Refining a minibinder against a Spirochaetales cytidylate kinase

The target was cytidylate kinase from Spirochaetales, an enzyme that phosphorylates cytidine monophosphate. Its site lay near the C-terminus, where a strand, a helix and adjoining loops formed a hydrophobic patch bordered by charged residues. All structures and outcomes described here were computed, and none was measured in an experiment.

Target sequence: MRIAISGKSGCGNTTVSTMVAERLGYPMINYTFRTMAKERGIDFWEFHRMAEKDDSIDRELDERQIALAMAQENCVLGSRLAIWMLEEADVKIYLTASVEERARRIFRREGGEPGKKLEETRERDAFDSARYARIYGIDNNDASRADMVIDTEGRTPEEVTDIIISYVSRGVTLGAHVHGRDCTKKNR

Starting binder sequence: RIEYVLEWEENGERRPIIIREREPLSESALREIKRAVVRSLLAGAARAGLPDSDPEVREWRAAERLLR

Modelled complex:
Amino acid sequence: MRIAISGKSGCGNTTVSTMVAERLGYPMINYTFRTMAKERGIDFWEFHRMAEKDDSIDRELDERQIALAMAQENCVLGSRLAIWMLEEADVKIYLTASVEERARRIFRREGGEPGKKLEETRERDAFDSARYARIYGIDNNDASRADMVIDTEGRTPEEVTDIIISYVSRGVTLGAHVHGRDCTKKNR
Amino acid sequence: RIEYVLEWEENGERRPIIIREREPLSESALREIKRAVVRSLLAGAARAGLPDSDPEVREWRAAERLLR
Repeated sequence: MRIAISGKSGCGNTTVSTMVAERLGYPMINYTFRTMAKERGIDFWEFHRMAEKDDSIDRELDERQIALAMAQENCVLGSRLAIWMLEEADVKIYLTASVEERARRIFRREGGEPGKKLEETRERDAFDSARYARIYGIDNNDASRADMVIDTEGRTPEEVTDIIISYVSRGVTLGAHVHGRDCTKKNR
Repeated sequence: RIEYVLEWEENGERRPIIIREREPLSESALREIKRAVVRSLLAGAARAGLPDSDPEVREWRAAERLLR
């Protein structure tokens, strides 16, 4: 089973993807921009600047993540575009939170000026959305491709993970109960 | 596609969890998902310091008992 998890900056995508993979005993696809820079022997910040000017680097990252995921029978791929790019994922999950909450989470993580973090988050969202539309024709505000959309506001990453596991296990739970005795039980 | 919308109100705002399936979920599968969601709501209420007398907390505890 291949699981794709996406969300905007500050939705907790990396943390939740890691926890889901750990709970299931699945490999997490952990091929990042930093990994790519290391493979090429390029300083991370220099490589980041190169990628700002060259959309082909973003395409190569996404293609490599998809190839790694497709080489696995079971995996978790967590990225901003995973639910659109890994079309053959068995489960596609989209994490949401208000821009205000995402700004608060980003501020806690990164610091900076509290009065400016909300506008910076809006600007990052607009930049990312424009880039995805340009490169792939993807609208990352349109979660219609997701099998599950979860509002993460007011929940811990563990609580979000519990909800995901309960959903993902729905078929495995049925198979794990085995019908060896007569039932699908009356209903549960 | 069949769409399940698990909604509740928190401070007058709706907070949905949306599930889209080709085929109906079993009653037991849907119950387990609902239990995980209600547990998260009760845990969030506890972190926010809401009393057991809070109308939303009482509603969620009643839902938790029905989902057992």

Residues numbered up to 68 belong to the binder, and those above 140 to the target. At the start, the binder's second strand paired with the target backbone at Asp147 and Val149, while its first helix lay against target Ile163, Ser166 and Tyr167. Each round made one or more replacements in the current lead, the best design so far, and was judged against it.

In round 1, Ala29Ile/Leu41Phe reduced predicted binding. Both sat in the first helix. Ile29 kept alanine's contact with target Arg170 and added Gly171, but binder Leu25 lost its hold on Arg170, and Phe41 gave up leucine's glancing contact with Arg155. The extra bulk may have fitted poorly at either position.

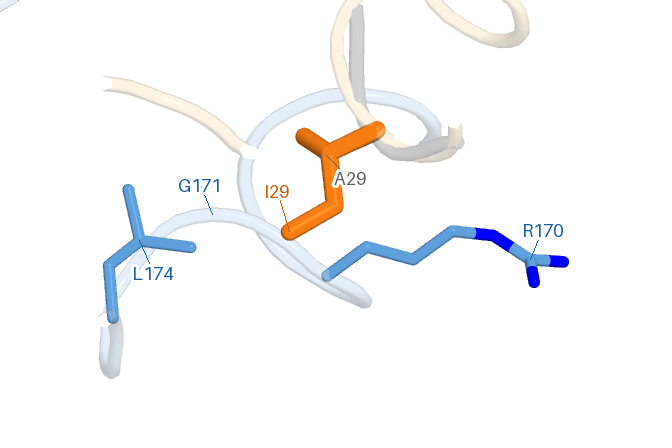
Ala29Ile near target Arg170, Gly171 and Leu174, with the old binder overlaid on the new pose (old side chain gray, new orange, target residues blue). Dashes in these pictures mark polar contacts in a single prediction; the text counts only contacts that most of the models share.

Round 2 tried Ser28Glu, and predicted binding was essentially unchanged. Neither side chain at this first-helix position touched the target consistently, so the new charge had no evident partner. The starting design remained the lead.

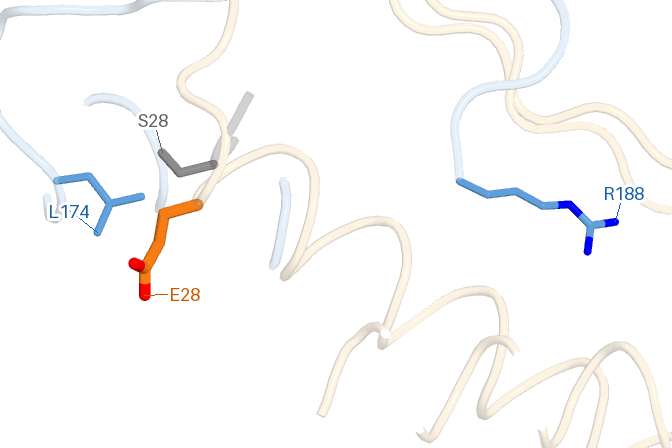
Ser28Glu with target Leu174 and Arg188.

With Ser26Lys/Ala29Ile/Arg47Lys in round 3, predicted binding was sharply reduced, and no reliable pose emerged. Ser26, in a loop, had made no lasting contact, and Ala29 had rested on target Arg170. Arg47, in the first helix, had bridged target Glu159 and the Gly154 backbone. Lysine keeps the charge but may not span both partners, although the three replacements could not be separated.

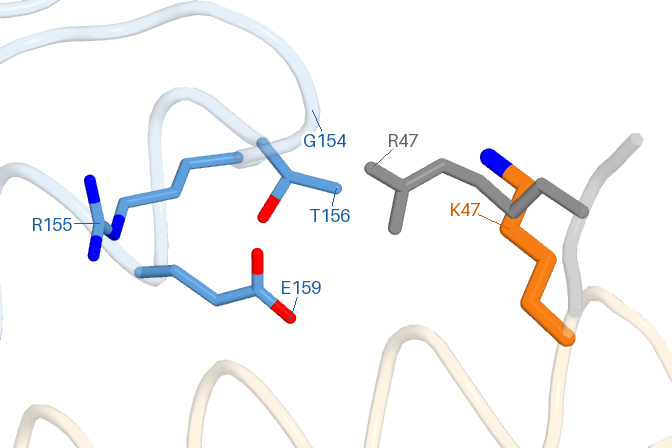
Arg47Lys near target Gly154, Arg155 and Glu159.

Arg20Asp/Glu21Trp/Gly44Gln, in round 4, greatly reduced predicted binding and left the placement uncertain. On the second strand, Arg20 had hydrogen-bonded to the backbone of target Ala143 and Ala146, while Glu21 had engaged Tyr167 and Arg170. Aspartate would put negative charge near target Asp147, and tryptophan cannot form a salt bridge. Glutamine may also have crowded the first helix where Gly44 had grazed target Gly154.

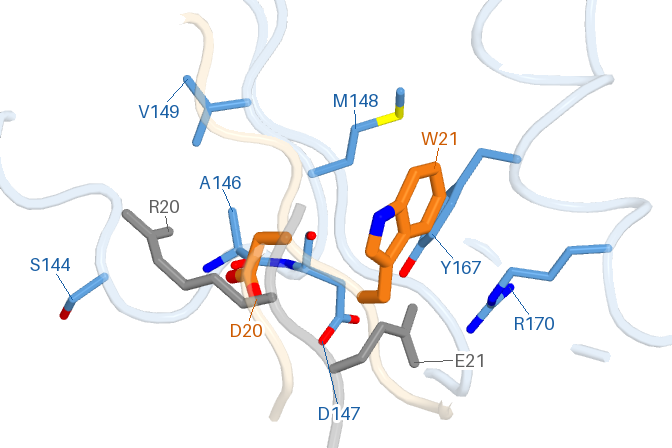
Arg20Asp and Glu21Trp, overlaid on the earlier pose, near target Ala146, Asp147, Tyr167 and Arg170.

Round 5 made Leu25Tyr, and predicted binding fell steeply, with no dependable pose. This loop leucine had leaned on target Arg170. A larger, rigid ring with a polar tip presumably suited that space poorly.

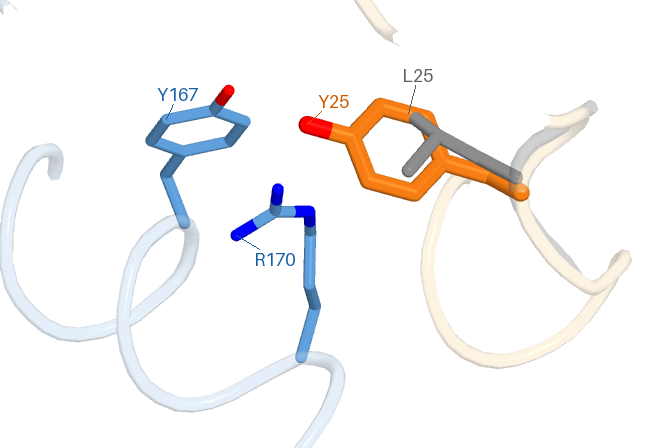
Leu25Tyr, overlaid on the earlier pose, beside target Tyr167 and Arg170.

In round 6, Arg15His/Arg31Met improved predicted binding, giving a new lead. On the second strand, His15 traded arginine's salt bridge with target Glu153 for a hydrogen bond to Asp151, while still lying against both. The binder shifted, bringing its Pro16 against Asp151 too. Position 31, in the first helix, stayed clear of the target. A compact hydrogen-bonding ring plausibly suited this acidic edge, but neither replacement was tested alone.

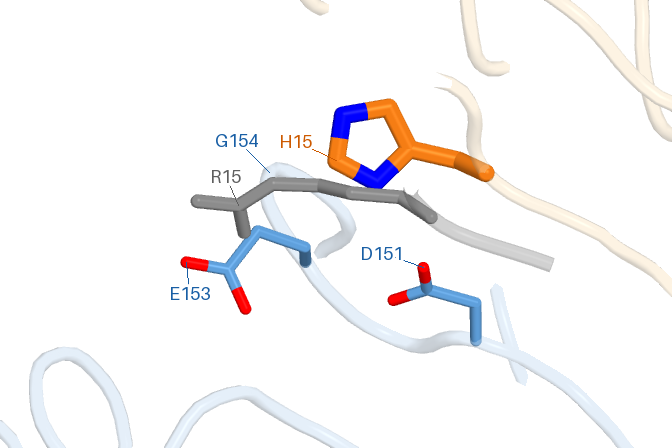
Arg15His beside target Asp151, Glu153 and Gly154.

Round 7 combined His15Arg/Ala36Val/Trp60Tyr and left predicted binding about the same, so the lead stayed. Arg15 lost the hydrogen bond to target Asp151 and only brushed its surroundings. Val36, in the first helix, extended alanine's contact with Ile163 to Asp162 and Ser166. Position 60, in the second helix, made no lasting contact. Gains and losses may have cancelled.

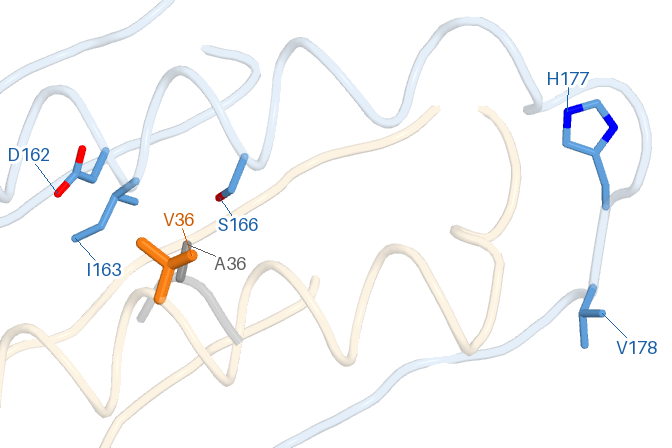
Ala36Val near target Asp162, Ile163 and Ser166.

Leu6Trp/Val37Ile, in round 8, made little difference to predicted binding and was not kept. Trp6, on the first strand, found no stable partner, and Ile37, in the first helix, met target Ile163 just as valine had. As the pose shifted, binder Trp8 reached Arg155, but Glu21 lost its salt bridge with Arg170.

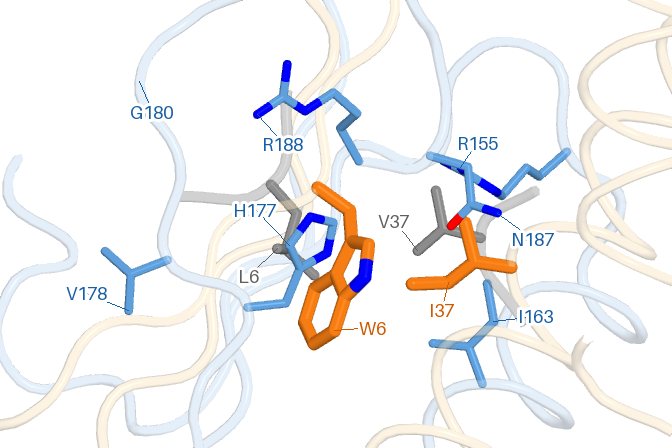
Leu6Trp and Val37Ile with target residues including Arg155 and Ile163.

In round 9, His15Arg/Ala63Gly reduced predicted binding severely. Arg15 left target Asp151 for the backbone of Glu153 and Gly154, placing its positive charge near Arg155. Gly63, like the alanine before it, lay off the interface, but glycine could have loosened the second helix. Since round 7 had tolerated Arg15, the arginine might not explain the whole drop.

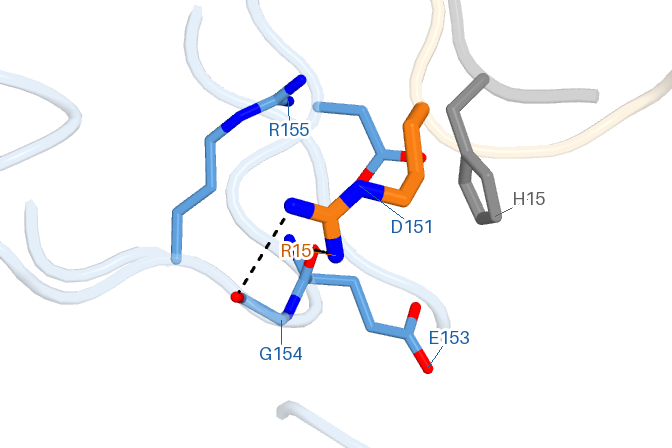
His15Arg near target Asp151, Glu153, Gly154 and Arg155.

Round 10 tested Ile2Thr, and predicted binding was heavily reduced. Neither residue on the first strand held the target, yet the pose moved: binder His15 lost Glu153, Pro16 lost Asp151, and Arg20 lost its bond to Ala146. Isoleucine may have supported the binder's own fold better than polar threonine.

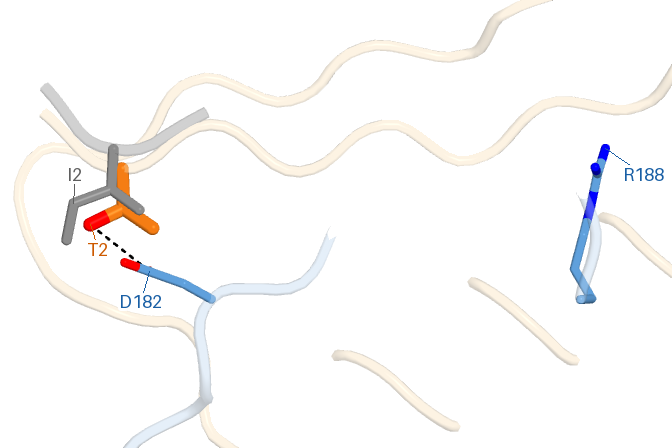
Ile2Thr with target Asp182 and Arg188.

With Glu21Arg/Glu64Val/Leu67Ala in round 11, predicted binding was reduced. Arg21 still hydrogen-bonded to target Tyr167 but no longer packed against it, and the charge reversal removed the salt bridge with Arg170. That was the most visible cost, though the two second-helix replacements, both away from the target, could have contributed.

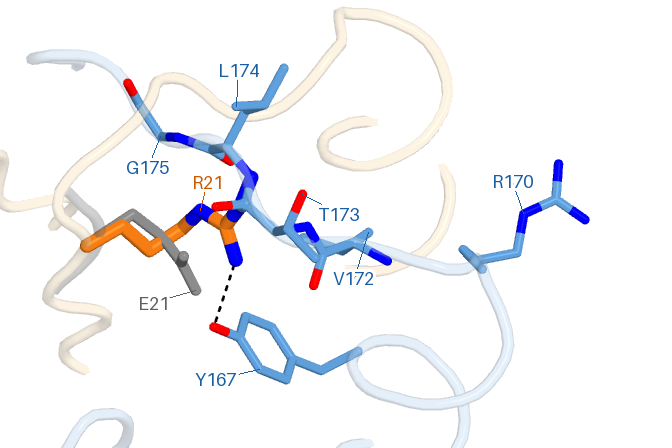
Glu21Arg near target Tyr167 and Arg170.

Ser40Glu, in round 12, brought a large reduction in predicted binding, with no credible pose. From the first helix, serine had hydrogen-bonded to target Arg155 and sat against Glu159. Glutamate probably crowded this spot and met repulsion from Glu159, despite the positive arginine nearby.

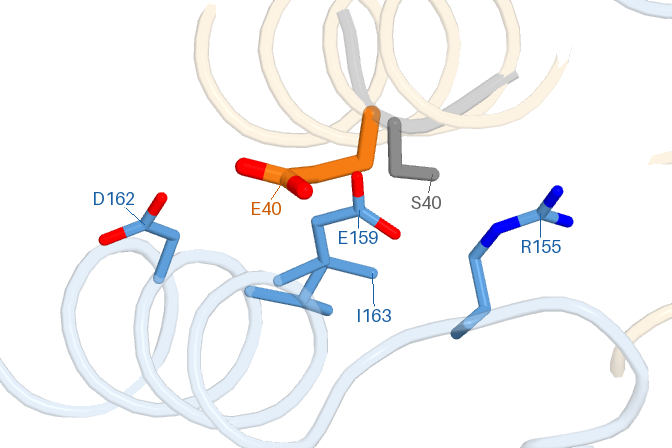
Ser40Glu, overlaid on the earlier pose, near target Arg155, Glu159 and Ile163.

Round 13 introduced Glu7Arg, which reduced predicted binding. This first-strand position had lacked a steady partner and now made a backbone hydrogen bond with target Lys185. The contacts did not explain the decline, though extra positive charge may have suited the target's basic tail poorly.

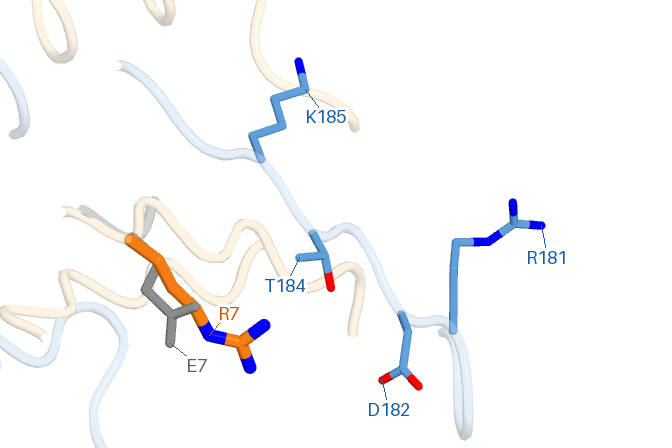
Glu7Arg near target Arg181, Asp182 and Lys185.

In round 14, Arg47Leu reduced predicted binding drastically, and the binder could not be placed with confidence. Leucine could replace neither the salt bridge to target Glu159 nor the hydrogen bond to Gly154. These apparently outweighed any repulsion from nearby Arg155, consistent with the lysine-containing variant in round 3.

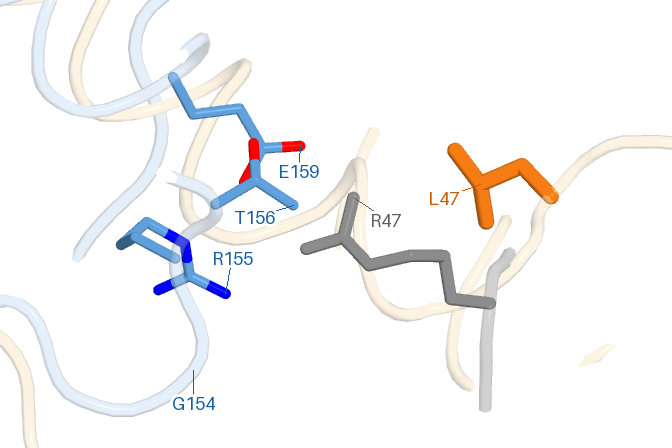
Arg47Leu, overlaid on the earlier pose, near target Gly154, Arg155 and Glu159.

Round 15 tried Glu3Phe, and predicted binding was reduced. On the first strand, glutamate had skimmed target Lys186 and Asn187, whereas phenylalanine skimmed Cys183 and Thr184. The ring gained no firm packing, and the accompanying shift cost binder His15 its contact with Glu153 and Arg20 its bond to Ala146.

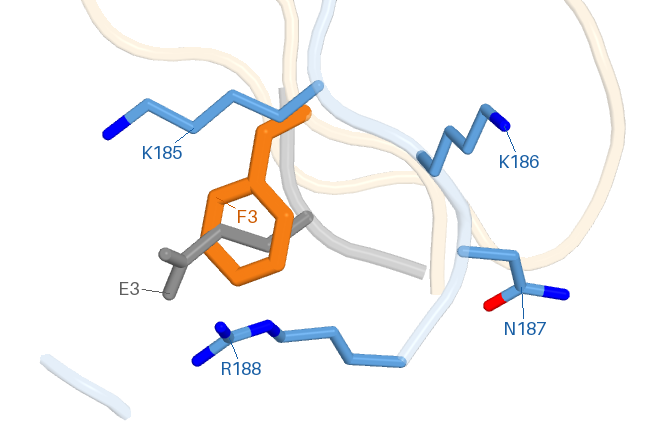
Glu3Phe near target Lys185, Lys186 and Asn187.

In round 16, Trp60Tyr improved predicted binding and was carried forward. Neither ring contacted the target steadily, so the effect was presumably indirect. In the adjusted pose, binder His15 gained a hydrogen bond involving backbone with target Arg155, Ile17 packed against that residue, and Arg47 moved away from its like charge. The other replacements in round 7 had apparently masked this benefit.

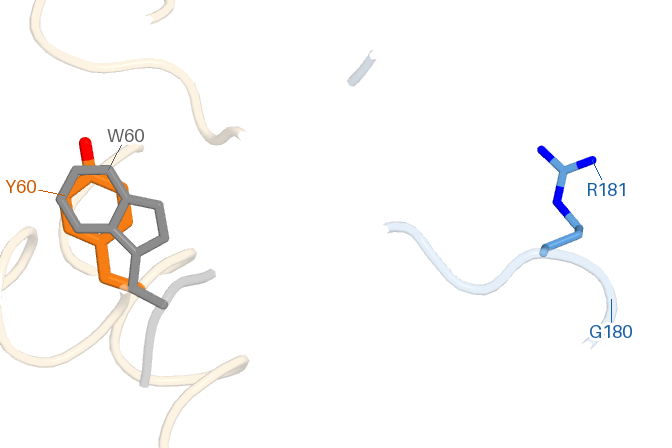
Trp60Tyr with target Gly180 and Arg181.

With Pro16Gln/Ser28Ala/Ala36Val in round 17, predicted binding was improved, and this variant became the current lead. Gln16 kept proline's backbone bond to target Asp151 on the second strand, and Ala28 remained out of contact. Val36 again reached Asp162 and Ser166 as well as Ile163. Binder Ser40 gained a hydrogen bond with Arg155 as His15 and Ile17 released it. Fuller helix packing was a plausible cause, but valine was never tested alone.

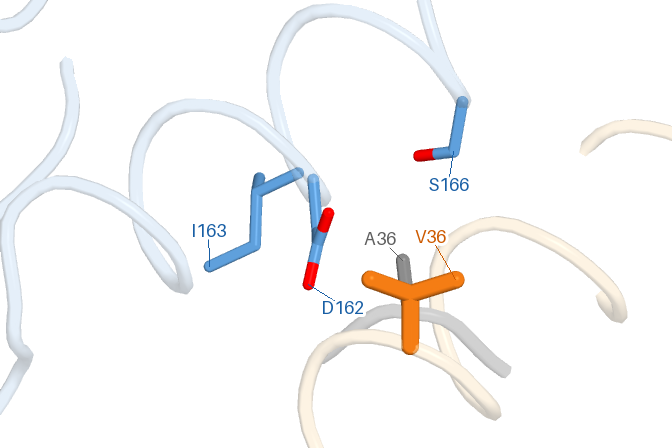
Ala36Val beside target Asp162, Ile163 and Ser166.

Round 18 made Glu59Tyr, with predicted binding about unchanged, and the lead was retained. The pose shifted, but neither residue at this second-helix position engaged the target consistently.

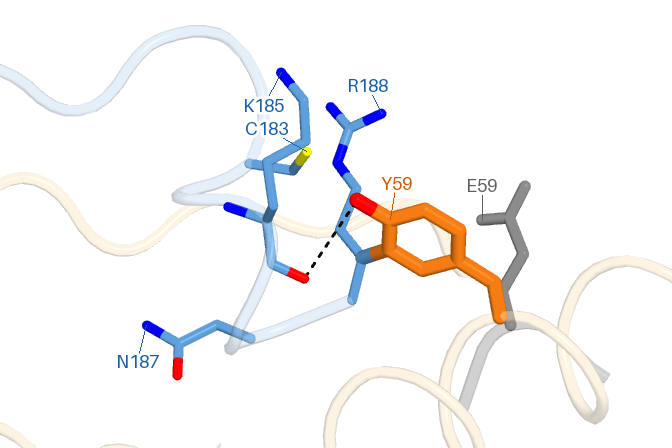
Glu59Tyr with target Cys183, Lys185, Asn187 and Arg188.

The best design overall came from round 17 and carried Arg15His/Pro16Gln/Ser28Ala/Arg31Met/Ala36Val/Trp60Tyr. Its predicted binding was greatly improved over the start, and its interface was modelled with confidence.

Final binder sequence: RIEYVLEWEENGERHQIIIREREPLSEAALMEIKRVVVRSLLAGAARAGLPDSDPEVREYRAAERLLR

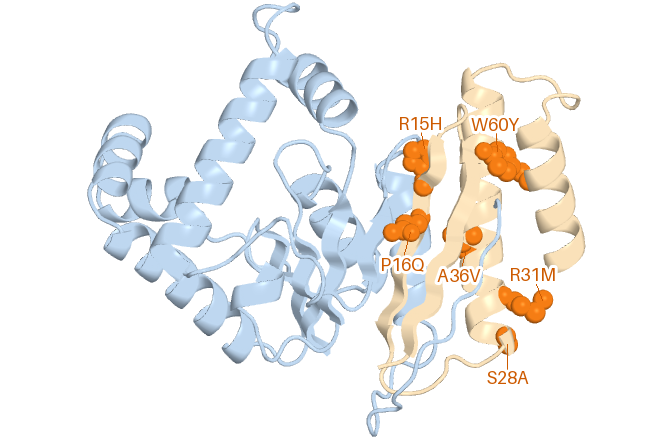
The final complex, with the target pale blue, the binder pale orange and side chains that differ from the start as orange spheres.

Against this target, the predictions favored a binder strand pairing through positions 16, 18 and 20 with target Asp151, Val149 and Asp147. Aliphatic side chains at binder positions 17, 19, 33, 36 and 37 covered the patch around target Met148, Ile150, Ile163 and Tyr167. At its rim, the favored binder residues were histidine at 15 for Asp151, arginine at 20 for the Ala143 and Ala146 backbone, glutamate at 21 and leucine at 25 for Arg170, a small serine at 40 for Arg155, and arginine at 47 for Glu159 and Gly154.

The predictions argued against tyrosine at 25, glutamate at 40 and leucine at 47, and less directly against losing the acid at 21. Positions with little or no contact mattered too: they favored tyrosine over tryptophan at 60, and avoiding threonine at 2, phenylalanine at 3 and arginine at 7.